The target is a YolD-like family protein from Peribacillus asahii.

Target sequence: MDGNKESSSVTDGVQTVNRKQQRFSNEEMIELLLRLSKYARQPVCKFTIEGQILVGRLVHKQQSTLFIKHRFGKKAIPYKMEKLQAIDILHL

Starting binder sequence: QSEEEIKEEEETYSDFMKISGISSSEFEEKMSSGKAKSILFETDFSKFKGKKGERTLQKFVSIVYLLNQ

Folding the sequences together gives this model.
């Protein structure tokens, strides 16, 4: 009997514990990106919204609306924050 | 991780600590204990002036993002 575990399969679980964890929430990423943009050029990101992938920069946020300028677009397009599924930094 | 990448990362950490004013002991503790995000959210970004300051900030953000992925 090995007090170790119940974390069994997962003990392996190494991959399930703490290691993969502490991702930025969408809210944390939004705050970070907007705060960074005040002092430095923010990164290009991949935004997943309603299953669609957008590549661009978060320009502005007003209430629950995110304004994202697509990589090769001319203007920032509004998106509802509640529809945002993921943000991934692609390049800084 | 190449030797060059390690040197660049170490330079970024050194510059970040110098500019932000965080003590090396606090920095090392947070980086090694999975609390790198707290460094970002507690740091005064306005201190990162000029091309070097901005680049240091950009590089450090990238490092922390990758650590927390």
């Amino acid at each position: 009997m090995d007090g170790n575990k119940e974390s069994s399969s997962v003990t392996d679980g190494v991959q399930t514990v703490n290691r993969k964890q502490q991702r930025f929430s969408n809210e944390e990423m939004i705050e970070l990106l907007l705060r960074l943009s005040k002092y430095a050029r923010q990164p290009v990101c991949k935004f997943t919204i309603e299953g669609q992938i957008l590549v661009g920069r978060l320009v502005h946020k007003q209430q629950s609306t995110l304004f994202i300028k697509h990589r090769f677009g001319k203007k920032a397009i509004p998106y509802k924050m509640e529809k945002l599924q993921a943000i991934d930094i692609l390049h800084l | 991780q190449s030797e060059e990448e390690i040197k660049e990362e170490e330079e970024t950490y050194s510059d970040f600590m110098k500019i932000s004013g965080i003590s090396s002991s606090e920095f090392e503790e947070k980086m090694s204990s999975g609390k790198a995000k707290s460094i970002l959210f507690e740091t005064d970004f306005s201190k990162f002036k000029g091309k070097k300051g901005e680049r240091t900030l950009q590089k450090f953000v990238s490092i922390v993002y990758l650590l927390n992925q």

All structures and outcomes below are computed rather than measured, with effects on binding judged by scoring the interfaces of predicted complexes.

The first trial changes the starting binder from F to H at position 45 and Q to N at position 69. Loop residue F45 lies across target L32, R35, L36 and Y39, while Q69 only grazes target R19 and R23. The variant scores far below the starting design, which remains the incumbent. H45 keeps R35 and Y39 but loses both leucines, suggesting that a smaller, more polar ring covers this hydrophobic patch poorly, although the two mutations are not separated.

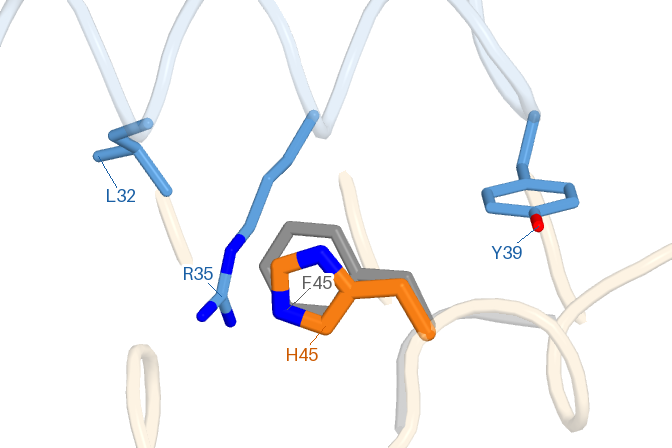
F to H at position 45 near target L32, R35 and Y39, with the old binder overlaid on the new pose (old side chain gray, new orange, target blue). The close-ups each come from a single predicted structure, whose polar contacts are dashed; the discussion ignores those that don't recur across predictions.

Trial 2 makes F to K at position 41 and E to L at position 54. F41, in helix 3, sits against target F24, E28, E31 and L32; E54, in helix 4, meets target A40. Computed binding goes down sharply. K41 merely brushes target R35, L54 makes little contact, and binder Q58 loses its hydrogen bond to the target R41 backbone. Despite the nearby glutamates, lysine seems a poor substitute for an aromatic face.

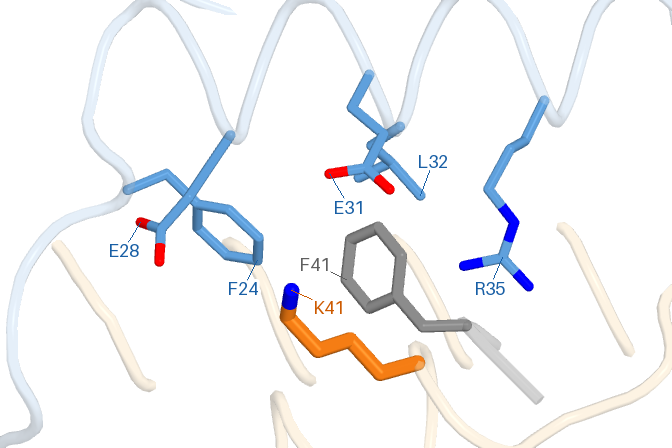
F to K at position 41, with target F24, E28, E31, L32 and R35.

Trial 3 combines E to F at position 10 with Y to W at position 65. E10, in helix 1, has no consistent partner. Y65, in helix 4, contacts target M29, D88 and I89, hydrogen bonding to D88 and the I89 backbone. The result is a predicted gain, and this variant becomes the incumbent. F10 reaches target S9 and V10, and W65 keeps its three neighbors without the hydrogen bonds. Binder Y13 and M31 also meet target V17, and binder E9 forms a salt bridge with target R19. Added nonpolar contact may outweigh the lost bonds, but neither mutation can be credited alone.

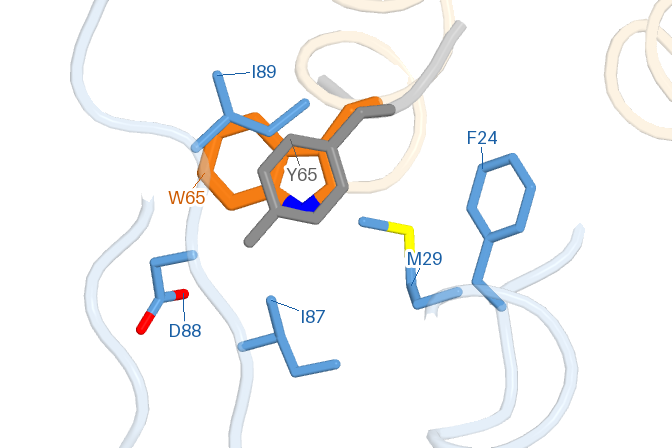
Y to W at position 65 near target M29, D88 and I89, with the old binder overlaid on the new pose.

Trial 4 introduces F to I at position 10 and L to M at position 67. F10 touches target S9 and V10; L67, in helix 4, rests on target V17, R19 and Q21 and shares a backbone hydrogen bond with Q21. The pair scores below the incumbent. I10 has no lasting contact and M67 only skims Q21, so both may loosen the hold on the target's N-terminal segment.

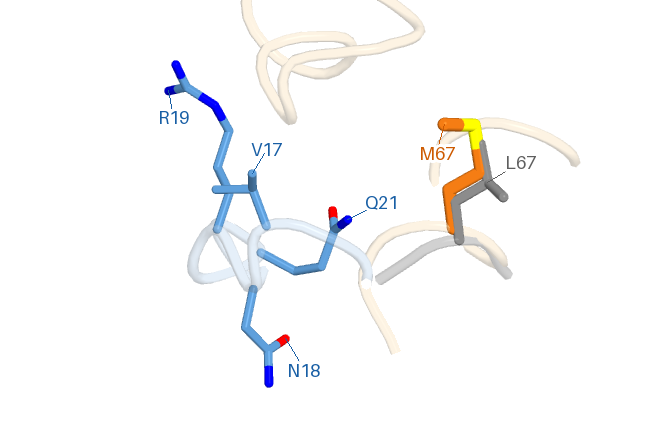
L to M at position 67, with target V17, N18, R19 and Q21.

In trial 5 the mutations are K to F at position 30 and F to Y at position 41. K30, in helix 2, hardly reaches target Q21, whereas F41 covers target F24, E28, E31 and L32. A predicted loss follows. F30 stays marginal, and Y41 trades the packing for a hydrogen bond to E28. As with lysine, a polar group appears to displace this side chain from its seat.

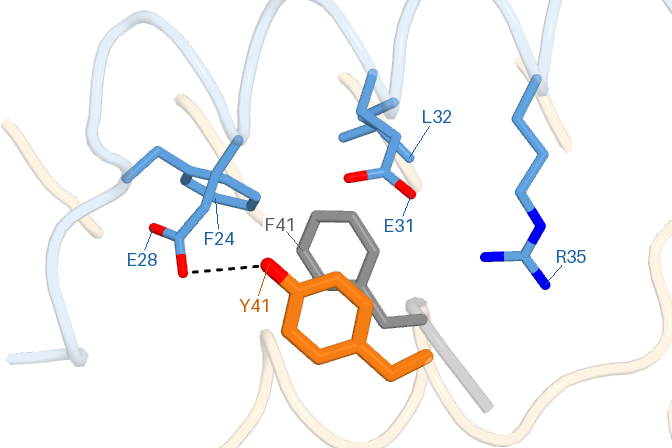
F to Y at position 41, with target F24, E28, E31 and L32.

Trial 6 pairs K to E at position 30, beside target Q21, with N to D at position 68. N68, at the end of helix 4, contacts target R23 and F24 and hydrogen bonds to the Q21 and Q22 backbone. Computed binding goes down. E30 loses contact, D68 bonds to the R23 and F24 backbone instead, and binder L67 loses its bond to Q21. A charge beside the F24 ring may be costly, though either mutation could be responsible.

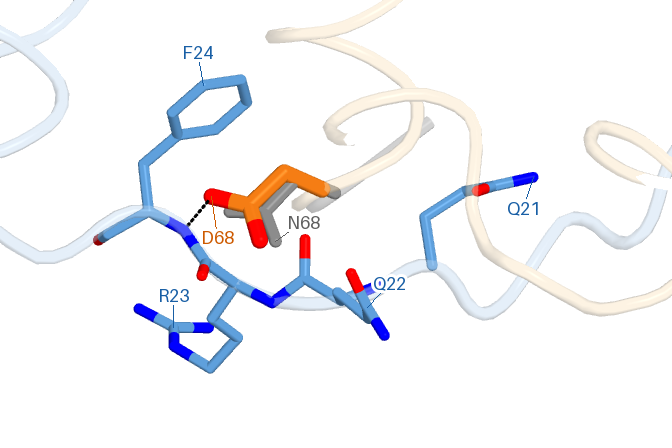
N to D at position 68, with target Q21, Q22, R23 and F24.

Trial 7 makes F to K at position 10 and W to Y at position 65, replacing the rings that contact target S9 and V10, and target M29, D88 and I89, respectively. This variant scores below the incumbent. Y65 recovers both hydrogen bonds, while K10 only grazes target S9 and V14. The restored bonds apparently do not make up for the reduced aromatic surface.

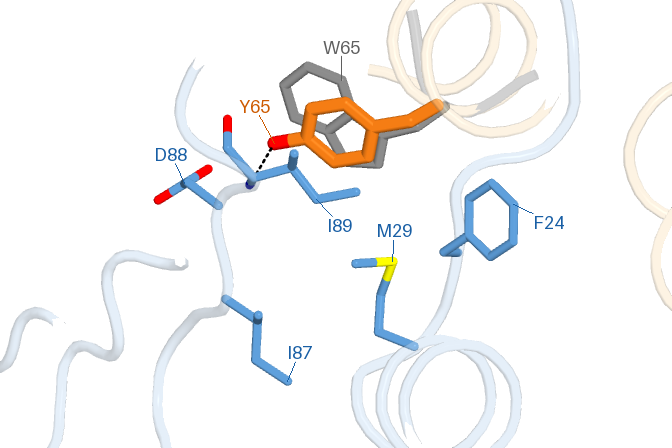
W to Y at position 65, with target M29, D88 and I89.

Trial 8 tests M to Q at position 31 and S to A at position 46. M31, in helix 2, touches target V17 and makes backbone hydrogen bonds with target N18 and Q21; loop residue S46 adjoins target Y39. The outcome is a predicted loss. A46 still meets Y39, but Q31 disengages and binder E9, Y13 and S32 lose contacts too. Removing a hydrophobic partner for V17 is the likelier cause.

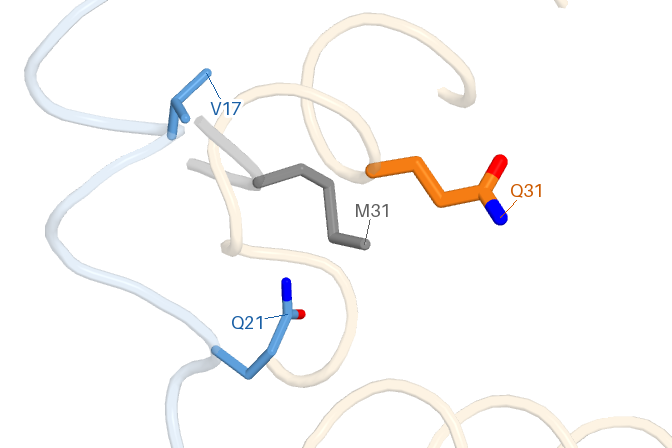
M to Q at position 31, with target V17 and Q21.

Trial 9 joins E to M at position 9 with W to Y at position 65. E9, in helix 1, touches target V14 and forms the salt bridge with R19; W65 lies against target M29, D88 and I89. Computed binding goes down. M9 finds no stable partner, and Y65 keeps the packing but regains only the I89 backbone bond. Both returns to tyrosine are consistent with a preference for tryptophan, yet each includes a second mutation.

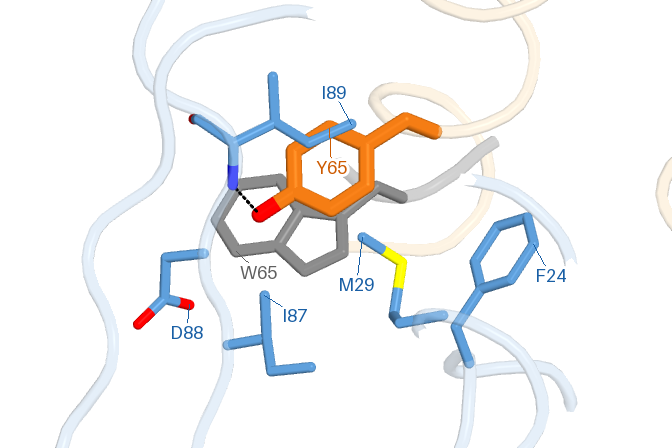
W to Y at position 65, with target F24, M29, D88 and I89.

Trial 10 changes I to M at position 6 and L to F at position 67. I6, in helix 1, contacts target V14, and L67 contacts target V17, R19 and Q21. The design scores below the incumbent. M6 largely slips off V14, while F67 keeps all three neighbors without the backbone bond to Q21. The original branched side chains may simply fit better.

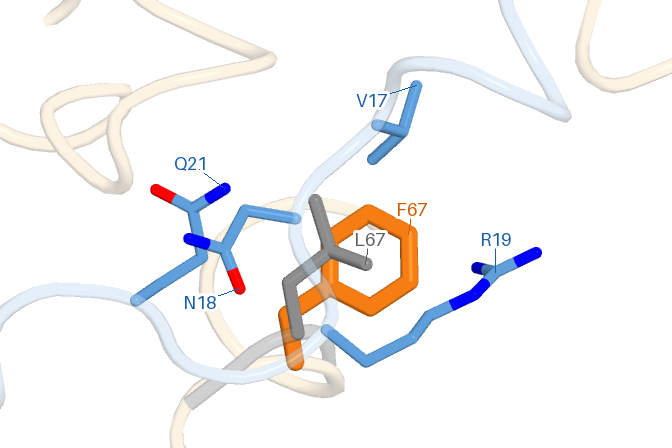
L to F at position 67, with target V17, R19 and Q21.

Trial 11 makes F to L at position 48, a loop site with no regular target contact, and E to A at position 54, next to target A40. There is a large predicted loss. L48 remains off the interface and A54 still meets A40, although several distant contacts with target V17, N18 and R19 disappear. The local contacts do not explain the drop; F48 might support the binder's own fold.

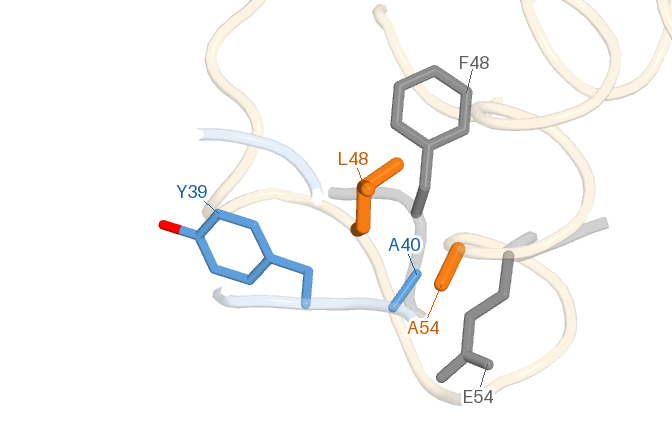
E to A at position 54 and F to L at position 48, with target Y39 and A40.

Trial 12 introduces A to Y at position 36 and K to I at position 59. A36, in helix 3, touches target Q21 and bonds to it through its backbone; K59, in helix 4, is just within reach of target L92. Computed binding goes down steeply. Y36 loses Q21 and only brushes target Q22, while I59 stays peripheral. A bulky ring may prevent the close approach that alanine allows.

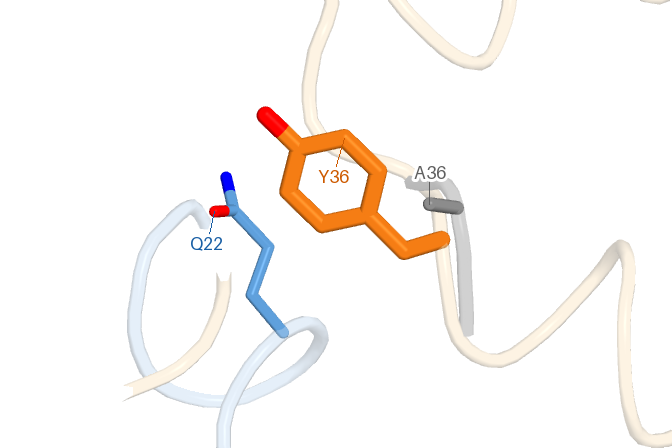
A to Y at position 36 near target Q22, with the old binder overlaid on the new pose.

Trial 13 combines I to E at position 6, which touches target V14, with S to N at position 46, which touches target Y39. The combination scores far below the incumbent. N46 retains Y39, whereas E6 leaves V14. A charge suits a valine partner poorly, but these contacts hardly account for so large a drop.

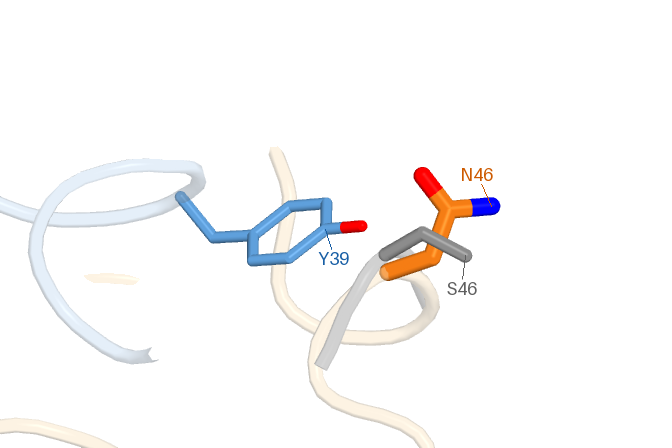
S to N at position 46, with target Y39.

Trial 14 makes S to F at position 62 and N to L at position 68, both in helix 4. S62 scarcely reaches target I89 and L92; N68 contacts target R23 and F24 and bonds to the Q21 and Q22 backbone. Computed binding goes up, and the variant becomes the incumbent. F62 now sits against I89 and L92, L68 against F24, and binder W65 also reaches F24. Better coverage of these hydrophobic residues is the likely reason, with the credit undivided. The gain comes despite losing the N68 hydrogen bonds, the salt bridge to target R19, and the contacts of binder Y13 and M31 with target V17.

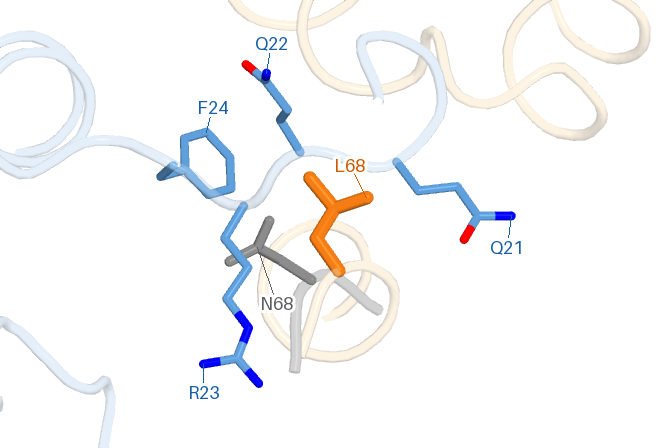
N to L at position 68, with target Q21, Q22, R23 and F24.

Trial 15 tests K to H at position 37 and Q to V at position 58. K37, in helix 3, contacts target F24, forms a salt bridge with E28 and bonds to the Q22 and R23 backbone. Q58, in helix 4, touches target A40 and bonds to the R41 backbone. The predicted loss is large. The pose shifts, with H37 meeting Q22 and F24 but not E28, and V58 meeting target L36 and L92. The original polar links probably help hold the binder in register.

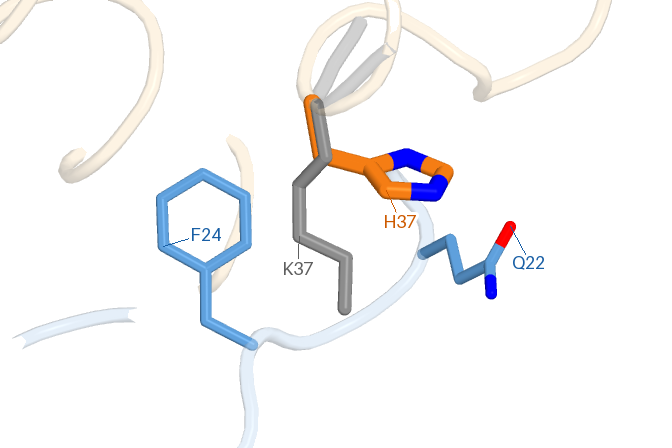
K to H at position 37 near target Q22 and F24, with the old binder overlaid on the new pose.

Trial 16 changes F to D at position 45 and V to F at position 61. F45 spans target L32, R35, L36 and Y39, and V61, in helix 4, also touches L32. The variant scores far below the incumbent. Its placement is too uncertain to assign contacts. Aspartate would put a charge against leucines, and phenylalanine may overfill the space at position 61.

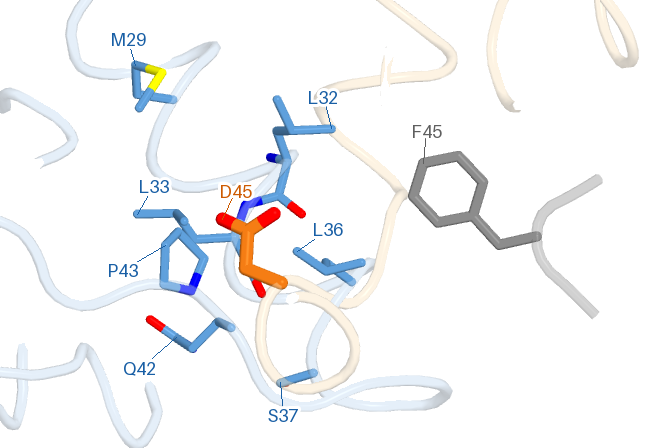
F to D at position 45, overlaid on the earlier design's pose, with target residues including L32, L33 and L36.

Trial 17 makes K to R at position 59, at the fringe of target L92, and F to Y at position 62, against target I89 and L92. Computed binding is essentially unchanged, and the incumbent stays. R59 remains peripheral, and Y62 keeps I89 but not L92, suggesting that either ring is tolerated.

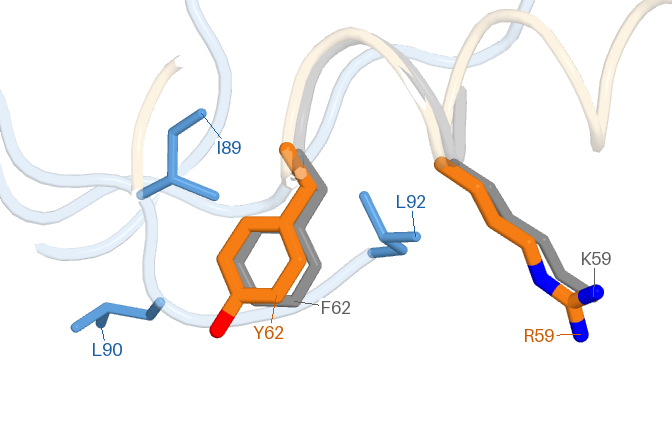
F to Y at position 62 and K to R at position 59, with target I89, L90 and L92.

Trial 18 pairs F to Q at position 45 with E to K at position 54. F45 covers target L32, R35, L36 and Y39; E54 meets target Y39 and A40. A large predicted loss results, and the complex cannot be modelled reliably. Every polar replacement of F45 accompanies a steep drop, but so does every replacement of E54, so either could contribute.

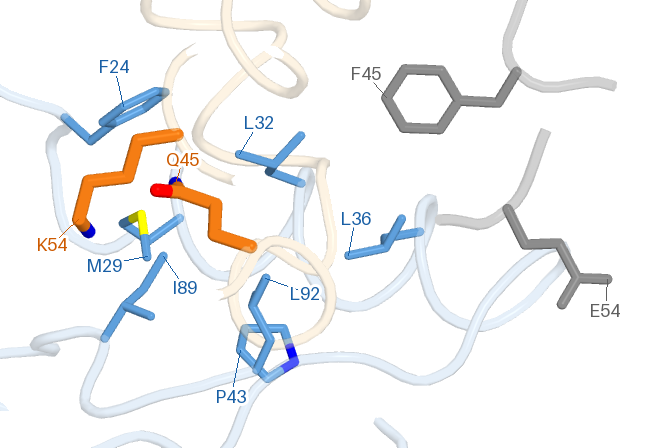
F to Q at position 45 and E to K at position 54, overlaid on the earlier design's pose, with target residues including L32 and L36.

The best design is that of trial 14, carrying E to F at position 10, S to F at position 62, Y to W at position 65 and N to L at position 68. It scores far above the start, and its interface is predicted with confidence.

Final binder sequence: QSEEEIKEEFETYSDFMKISGISSSEFEEKMSSGKAKSILFETDFSKFKGKKGERTLQKFVFIVWLLLQ

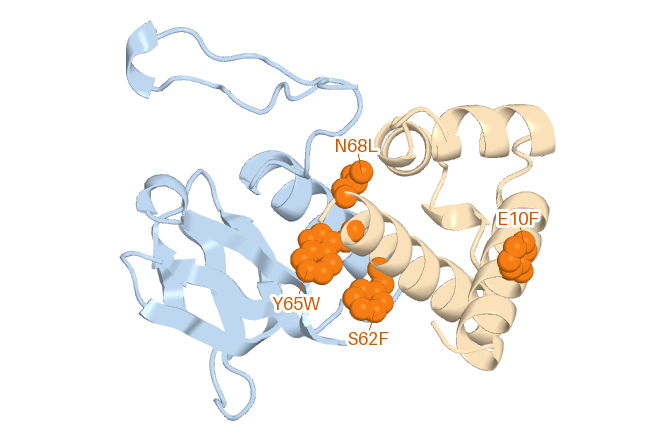
The final complex, with the target pale blue, the binder pale orange and the side chains that differ from the start as orange spheres.

The predictions favor broad hydrophobic coverage of this target, with the caveat that every mutation was tested in a pair. Binder F41 and F45 cover the target helix from E28 to Y39, supported by L40, L57 and V61 on target L32 and L36. Helix 4 does best with an aromatic ring at position 62 for target I89, tryptophan at 65 between target F24, M29 and I89, and leucine at 68 against target F24. The favored polar anchors are binder K37, paired with target E28, and Q58, bonded to the target R41 backbone; E54 is also best retained. Contacts with the target's N-terminal segment vary between models and look less dependable. The predictions disfavor polar or charged replacements at binder positions 41 and 45, added bulk at 36 and possibly 61, and trading aromatic packing for a hydrogen bond.